The site addressed here on YbgC, a bacterial acyl-CoA thioester hydrolase, mixes charge with grease. Its loops and strands present Arg87 and Arg125 among valines, prolines and small polar residues, so a binder must accommodate positive charge while covering nonpolar surface. All structures and binding outcomes below are computational estimates, and none has been measured.

Target: MPKSDFQFLHRLRVRWSEADMQGIVFNGHYLTYADVALTEYWRAIGYPYPSSIERLGVDWLVVKATLEYHAPARYDDELEIGVRVGRVGNSSIRFLLEMYRGETHLIDGEIIYVTVDPSTHAPVRVPQALRQAFGLPEGPTLPPPT

Starting antibody Fv: VH: EVQLVESGGGLIQPGGSLRLSCAASGLTGDPYGESWVRQAPGKGLEWVSVIEDYELIGYADSVKGRFTISRDNSKNTLYLQMNSLRAEDTAVYYCARQGRFDRSWGQGTLVTVSS VL: DIQMTQSPSSLSASVGDRVTITCQASQDINYDVNWYQQKPGKAPKLLIYDANILHTGVPSRFSGSGSGTDFTFTISSLQPEDIATYYCQQFRKPPWTFGQGTRLEIK

Predicted complex (target, then binder):
């Protein structure tokens, strides 16, 4: 998707320690970049971590992370990381991420969170407040045509 | 609209096994979760099991280890494998769907566990 | 497990009356309550979800309110076809427990 379709972009600059001896970002650091962007996304929608656990009565944990590498980032690149919400299930939230250098698409990401009971980590329903913050339509099933 | 039809109920002896099916038809969409709920004769509703995205599965304590929920997305069908059946498992078993645009129940299938 | 305590267990009312049924959860469940109507020999029918949202096709005389632990279901003007047993159910976390039911009759 075009970069312009993201309503939320987080900017960060690749640091010296994140590049390997070939001058490109070691692949594991892209998960850290995804986490940073998601942390700021949660803050931007009004639910900073970890302070929001008490307010919501739930925690959230990553259960799946998938990255697809199209082109490398290098030391001193300024990355823009788009974050959007995909499917929100009963207990799960699918985030979609794309990382750019300028208009060059570097990385696709998918991060799945599960909302959990903070003490037991058993899955619990994604709270209504979060569904509203993600801006998803929360309507009843449409009636059949009469 | 989504229509749910349960099948596979019947009379079985204690210790036996049955597999219930719940076929979904119509405008099925992508449900957030699918569950089994049972009702013993003259009693209230009791949740049995759920399967959600990423195979997040839960069971009532009364059925853990004996019942297994599963689904076949290619057939839009939910299953409940019931093993080591007991008299207290006698009930009408309903399937139910939870989704963004559909929240529906089947009509139920009767399971009777009696010697 | 989250207990749902529903009251009353039964009630009788006249056509046109305002009917109120309550559920209390044993712990905070936010808005994660559904209300169902069940007529004899039939599957439950969803009336209210997420505590206060009217399901599609449900008459506007039905409503729900509350959050946290205390929830209320109301029929603003009872009709003869409203004879049924009513259940609340929490969807916060498994097991998704039900209240014991309220049997509603017309005087």
């Amino acid at each position: 998707m075009p970069k312009s379709d993201f309503q939320f972009l987080h900017r960060l600059r690749v640091r010296w320690s994140e590049a390997d001896m070939q001058g490109i970002v070691f692949n594991g650091h892209y998960l850290t970049y995804a986490d940073v962007a998601l942390t700021e996304y949660w803050r931007a929608i009004g639910y900073p971590y970890p302070s929001s656990i008490e307010r919501l009565g739930v925690d959230w944990l990553v259960v799946k992370a998938t990255l697809e590498y199209h082109a490398p980032a290098r030391y001193d690149d300024e990355l823009e990381i788009g974050v959007r919400v995909g499917r929100v299930g009963n207990s799960s939230i699918r985030f979609l991420l794309e990382m750019y250098r300028g208009e060059t698409h570097l990385i696709d990401g998918e991060i799945i969170y599960v909302t959990v009971d903070p003490s037991t980590h058993a899955p619990v329903r994604v709270p209504q407040a979060l569904r509203q913050a993600f801006g998803l339509p929360e309507g009843p099933t449409l009636p059949p045509p009469t | 609209e989504v229509q749910l039809v349960e099948s596979g109920g019947g009379l079985i002896q204690p210790g036996g096994s049955l597999r219930l099916s719940c076929a979904a038809s119509g405008l099925t969409g992508d449900p957030y979760g699918e569950s089994w709920v049972r009702q013993a004769p003259g009693k209230g509703l009791e949740w049995v099991s759920v399967i959600e995205d990423y195979e997040l599965i839960g069971y009532a304590d009364s059925v853990k280890g004996r019942f297994t929920i599963s689904r076949d997305n290619s057939k839009n069908t939910l299953y409940l494998q019931m093993n080591s059946l007991r008299a207290e498992d006698t009930a009408v078993y309903y399937c139910a769907r939870q989704g963004r645009f559909d929240r529906s129940w089947g009509q139920g299938t009767l399971v009777t566990v009696s010697s | 497990d989250i207990q749902m305590t529903q009251s009353p267990s039964s009630l009788s009312a006249s056509v046109g009356d305002r009917v109120t049924i309550t559920c209390q959860a044993s712990q905070d469940i936010n808005y994660d309550v559904n209300w169902y109507q069940q007529k004899p020999g039939k599957a439950p029918k969803l009336l209210i979800y997420d505590a206060n949202i009217l399901h599609t096709g449900v008459p506007s005389r039905f409503s729900g309110s509350g959050s946290g632990t205390d929830f209320t279901f109301t029929i603003s003007s009872l009709q003869p076809e409203d004879i049924a047993t009513y259940y609340c159910q929490q969807f916060r976390k498994p097991p998704w427990t039900f209240g014991q039911g309220t049997r509603l009759e017309i005087k």

Residues are numbered sequentially along each chain, not by an antibody convention.

The first mutant changes heavy-chain Asp53 to Ser and light-chain Thr56 to Val. Asp53, in CDR-H2, forms a salt bridge with target Arg87, while Thr56 makes no steady contact. With these replacements, the binder is predicted to fall far short of the starting design, and no reliable binding mode emerges. Loss of the charge pair is a plausible cause, though the replacements are not tested separately.

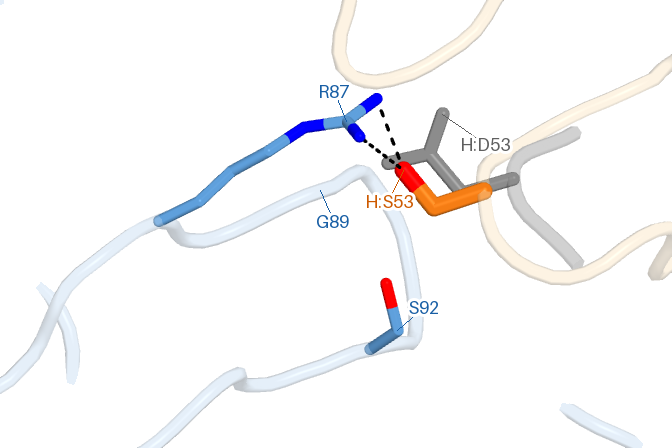
Heavy-chain Asp53 to Ser near target Arg87, Gly89 and Ser92, with the old side chain gray, the new one orange and the target blue. The close-ups each come from a single predicted structure, whose polar contacts are dashed; the text goes by what most predictions agree on, which may be fewer bonds.

The next mutant combines heavy-chain Leu56 to Phe with heavy-chain Arg100 to His. Leu56 rests against target Val114, and Arg100, in CDR-H3, grazes target Leu136 and Pro137. Predicted binding is far down, with no dependable placement of the antibody. A rigid ring may be too bulky beside Val114.

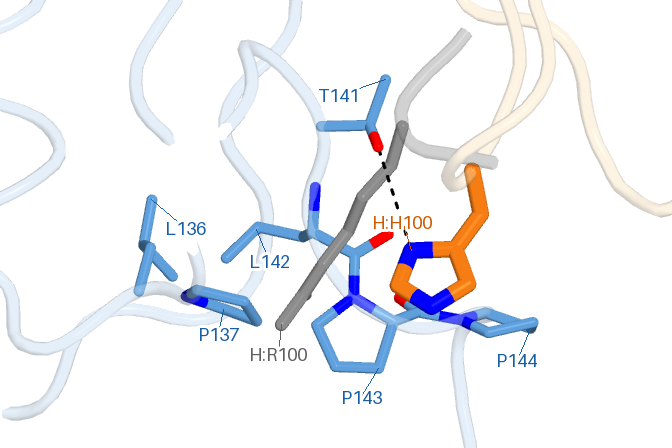
Heavy-chain Arg100 to His, with target Leu136, Pro137 and Thr141 to Pro144.

Another mutant changes heavy-chain Arg100 to Leu and Arg103 to Lys. Arg100 lies at the edge of the interface, and Arg103 sits near the like charge of target Arg125. As a result, computed affinity drops sharply and the complex becomes uncertain. Lysine would preserve the repulsion, but the original contacts do not explain so large a loss.

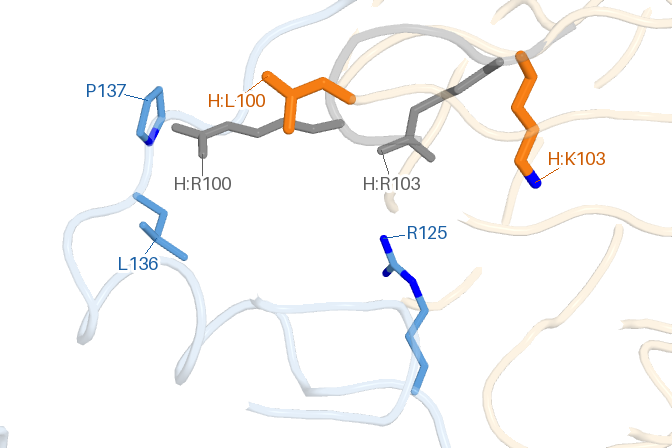
Heavy-chain Arg100 to Leu and Arg103 to Lys, overlaid on the earlier pose beside target Arg125, Leu136 and Pro137.

Heavy-chain Asp30 to Gly is then paired with light-chain Pro94 to Ala. The Asp30 backbone, in CDR-H1, hydrogen-bonds to target Arg87, and Pro94, in CDR-L3, brushes target Pro123. The pair is predicted to be highly unfavorable, yielding no credible pose. Glycine could keep a backbone bond, so greater loop flexibility or the loss of negative charge near Arg87 may be responsible.

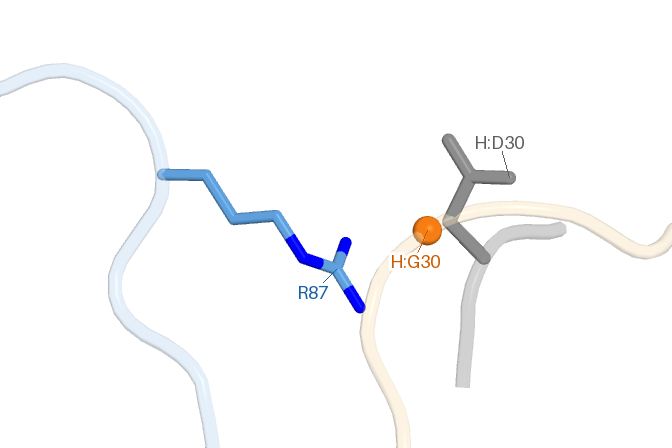
Heavy-chain Asp30 to Gly, overlaid on the earlier pose beside target Arg87.

A light-chain mutant changes Ile53 to Lys and Trp96 to Ser. Ile53 has no persistent target contact, and Trp96 only just reaches target Asn90. The expectation is much weaker binding, and the antibody finds no settled position. These sparse contacts explain little, although tryptophan may support the surrounding loops.

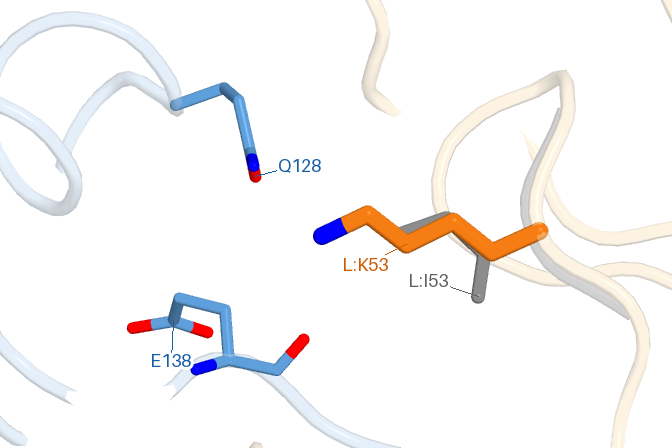
Light-chain Ile53 to Lys, overlaid on the earlier pose with target Gln128 and Glu138.

Heavy-chain Arg100 to Asp comes next, with light-chain Arg92 to Tyr. Arg100 skims target Leu136 and Pro137, while Arg92 hydrogen-bonds to the backbone of target Leu56 and pairs backbone to backbone with target Arg125. The modelled binder is less sticky than the starting design. Asp100 hardly reaches Pro137, and Tyr92 keeps the backbone pairing but trades the Leu56 bond for packing on target Val124. Which replacement costs more is unresolved.

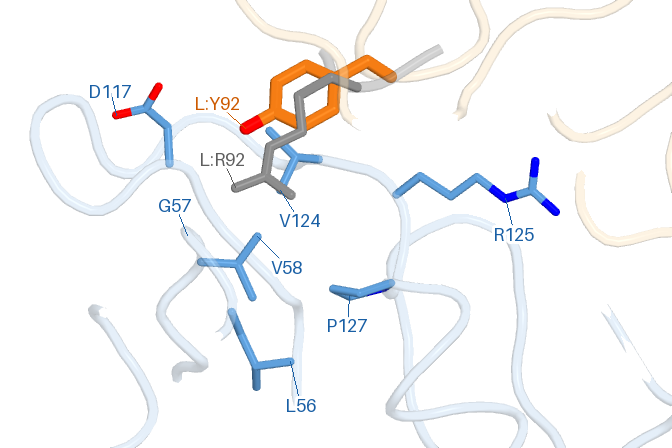
Light-chain Arg92 to Tyr, with target Leu56, Val58, Val124 and Arg125.

The following mutant carries heavy-chain Leu56 to Ile and light-chain Tyr49 to Phe. Leu56 touches target Val114, and Tyr49, a framework residue, has no steady contact. This binder is predicted to outbind the starting design and becomes the best design so far. Ile56 touches both Val114 and target Pro123, while Phe49 remains unengaged. The gain may come from a compact, branched side chain fitting this nonpolar patch more closely.

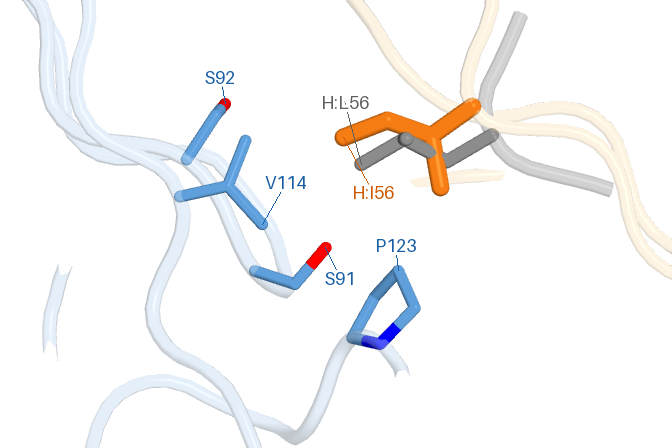
Heavy-chain Leu56 to Ile, with target Ser91, Ser92, Val114 and Pro123.

On that background, light-chain Asp32 to Leu accompanies light-chain Arg92 to Lys. Asp32, in CDR-L1, lies against target Arg125 and forms a salt bridge with it, and Arg92 bonds to its backbone. Computed binding is far down, without a trustworthy pose, so neither replacement is kept. Leucine offers the arginine no polar partner, which may account for the loss.

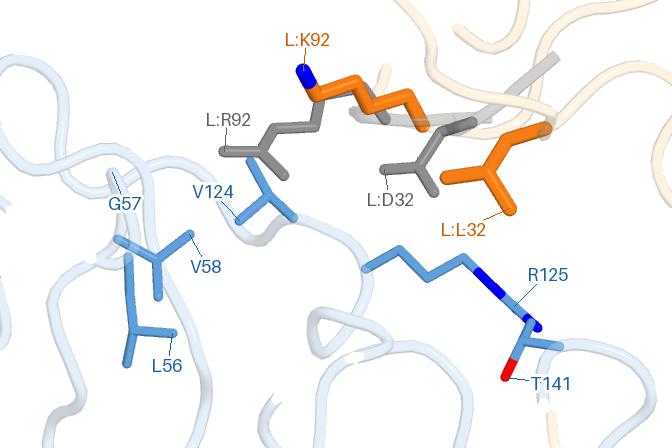
Light-chain Asp32 to Leu and Arg92 to Lys, with target Leu56, Val124, Arg125 and Thr141.

Heavy-chain Asp53 to Glu is next combined with light-chain Pro94 to Gln. Asp53 pairs with target Arg87, and Pro94 lightly contacts target Pro123. Predicted affinity increases, and both replacements are carried forward. Glu53 retains the salt bridge and also packs along Arg87, probably through its extra methylene, whereas Gln94 makes no steady contact. Elsewhere, the backbone bond to Arg87 passes from heavy-chain Pro31 to Asp30, and heavy-chain Arg103 no longer lies close to target Arg125, which may also help.

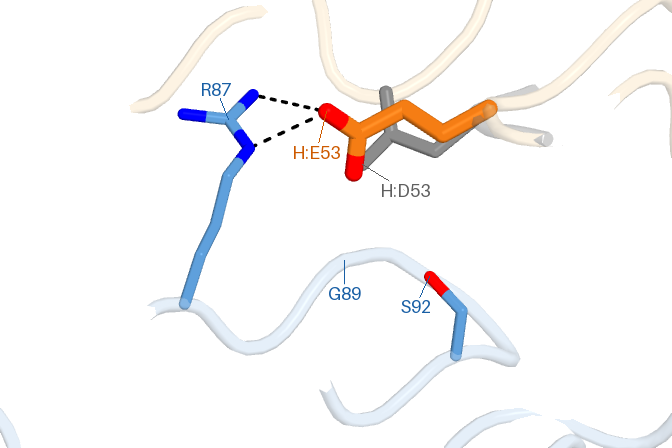
Heavy-chain Asp53 to Glu, with target Arg87, Gly89 and Ser92.

A triple mutant introduces heavy-chain Glu52 to Thr, heavy-chain Arg100 to Val and light-chain Tyr31 to Ile. Glu52 hydrogen-bonds to target Asn90 and Ser91, Arg100 grazes target Pro137, and Tyr31 leans on target Leu142. The combination is modelled as very unfavorable, leaves the pose unresolved and is dropped. Threonine is probably too short to reproduce the glutamate's bonds, though the other replacements may contribute.

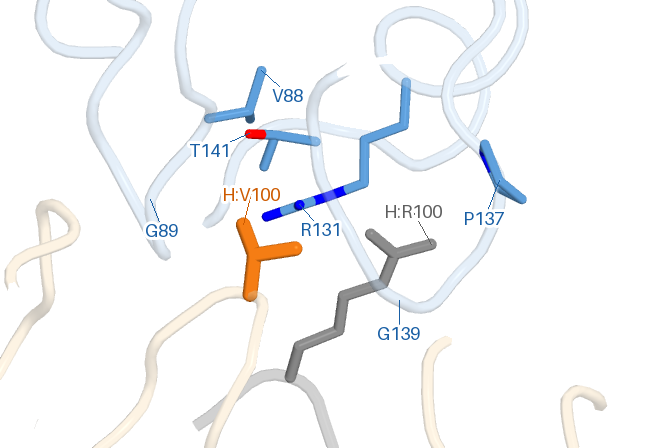
Heavy-chain Arg100 to Val, with target Val88, Gly89, Arg131 and Pro137.

Heavy-chain Arg100 to Glu is then tested with light-chain Asn30 to Glu. The old residues make only glancing contact, with target Pro137 and Gln128 respectively. The pair is expected to strengthen binding and joins the best design so far. Glu100 forms a salt bridge with target Arg87, and Glu30 packs against target Pro127 and Gln128 while hydrogen-bonding to the Gln128 backbone. Reach may matter as well as charge, since the shorter Asp100 made no such bridge on an earlier background.

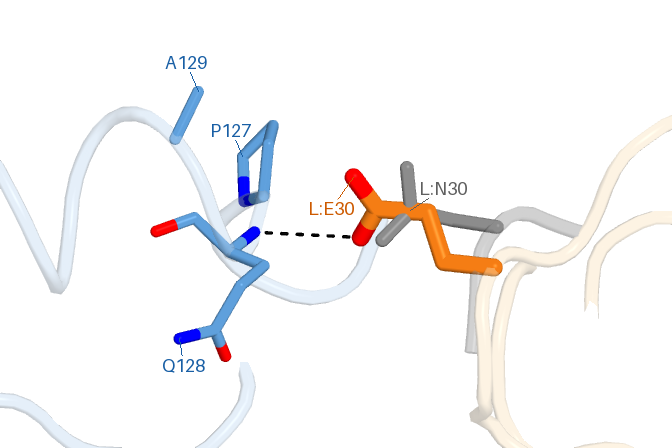
Light-chain Asn30 to Glu, with target Pro127, Gln128 and Ala129.

The next mutant brings together heavy-chain Arg103 to Tyr, light-chain Asp32 to Ser and light-chain Arg92 to Tyr. Arg103 now lacks steady contacts, Asp32 forms its salt bridge with target Arg125, and Arg92 touches target Val124 and the Arg125 backbone. The modelled binder is stickier, and all three replacements are retained. Ser32 hydrogen-bonds to Arg125, Tyr92 preserves the contacts of Arg92, and Tyr103 stays unengaged. Heavy-chain Ile56 also gains target Ser92, and light-chain His55 gains target Leu142. A neutral polar partner evidently can suffice at position 32, and removing two arginines may suit this basic site. Tyr92 also appeared in a weaker mutant, so its own contribution is uncertain.

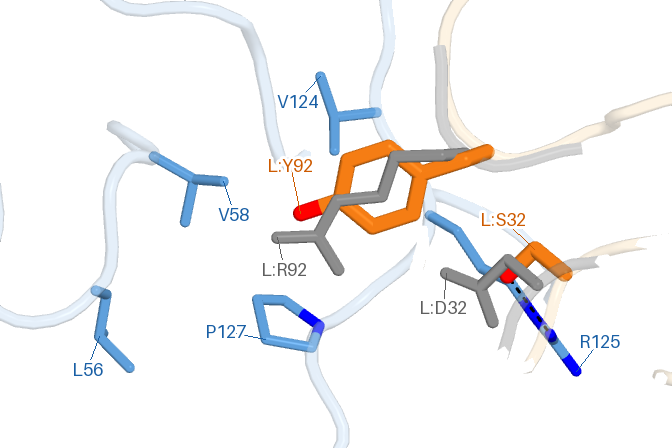
Light-chain Asp32 to Ser and Arg92 to Tyr, with target Val58, Val124, Arg125 and Pro127.

Heavy-chain Tyr32 to Arg is paired with heavy-chain Tyr54 to Phe. Tyr32 covers target Arg87 and Gly89, and Tyr54 covers target Ser92 and Ile112. This binder is predicted to roughly match the best design so far and is not adopted. Phe54 extends its packing to target Arg87 and Arg94. Arg32 bonds to the target Val88 backbone but brings positive charge near Arg87, and heavy-chain Asp30 loses its bond there. Gains and losses plausibly cancel.

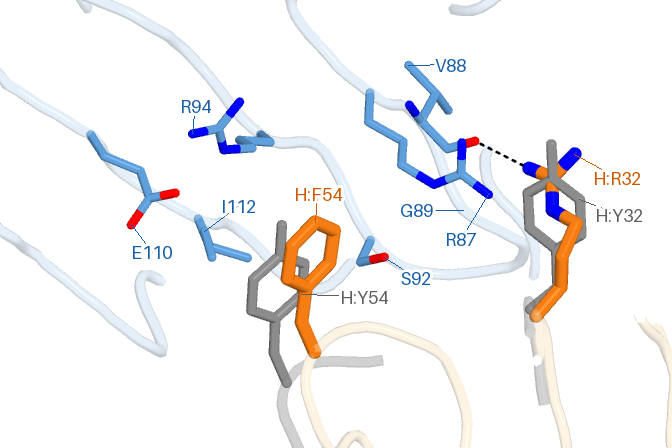
Heavy-chain Tyr32 to Arg and Tyr54 to Phe, with target Arg87, Val88, Ser92, Arg94 and Ile112.

Heavy-chain Gly99 to Tyr is combined with light-chain Trp96 to Leu. Gly99 has no steady target contact, and Trp96 brushes target Asn90. Predicted binding is down, and the mutant is set aside. Neither new residue engages the target, but the antibody shifts, losing heavy-chain contacts with target Ser92, Pro143 and the Ser91 backbone. The old residues may shape the binding surface indirectly.

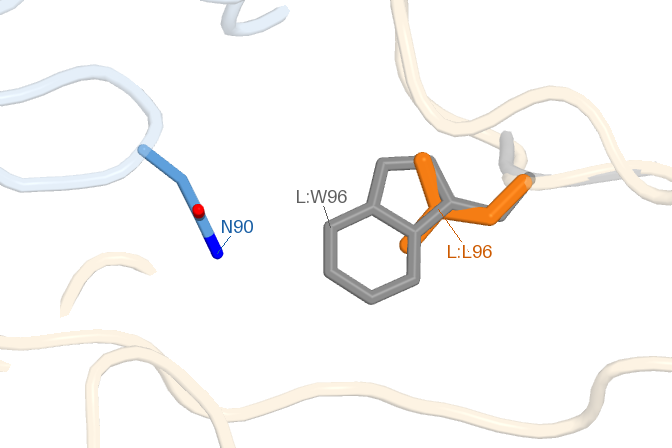
Light-chain Trp96 to Leu, with target Asn90.

The best design overall carries heavy-chain Glu53, Ile56, Glu100 and Tyr103, and light-chain Glu30, Ser32, Phe49, Tyr92 and Gln94. It is predicted to bind far better than the starting design, with a confidently modelled interface.

Final sequence: VH: EVQLVESGGGLIQPGGSLRLSCAASGLTGDPYGESWVRQAPGKGLEWVSVIEEYEIIGYADSVKGRFTISRDNSKNTLYLQMNSLRAEDTAVYYCARQGEFDYSWGQGTLVTVSS VL: DIQMTQSPSSLSASVGDRVTITCQASQDIEYSVNWYQQKPGKAPKLLIFDANILHTGVPSRFSGSGSGTDFTFTISSLQPEDIATYYCQQFYKQPWTFGQGTRLEIK

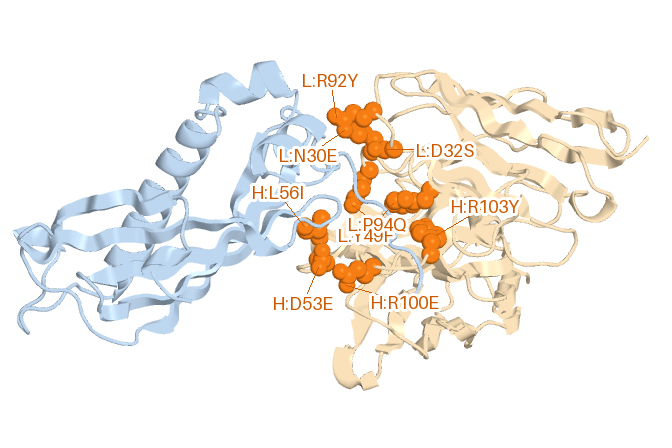
The final complex, with the target pale blue, the binder pale orange and side chains that differ from the start as orange spheres.

The predictions favor acidic and polar partners for the target's arginines. Target Arg87 is met by heavy-chain Glu53, the Asp30 backbone and the Tyr32 ring. Heavy-chain Glu100 can join them, although its salt bridge is absent from the final model. Target Arg125 is held by light-chain Asp50, Ser32, Phe91 and the backbone of position 92. Long charged side chains also suit heavy-chain Glu52 at target Asn90 and Ser91, light-chain Glu30 at target Gln128, and light-chain Lys93 at target Asp117.

For the nonpolar surface, the predictions favor a branched aliphatic residue at heavy-chain 56 against target Val114 and Pro123, and an aromatic at heavy-chain 54 against target Ile112. Heavy-chain Phe101 and light-chain Phe49, His55 and Thr56 cover the target's proline-rich tail. With the caveat that every replacement was tested in combination, they argue against shortening heavy-chain 52 or 53, placing a ring at heavy-chain 56, making light-chain 32 nonpolar, or disturbing heavy-chain Asp30, heavy-chain Gly99 or light-chain Trp96.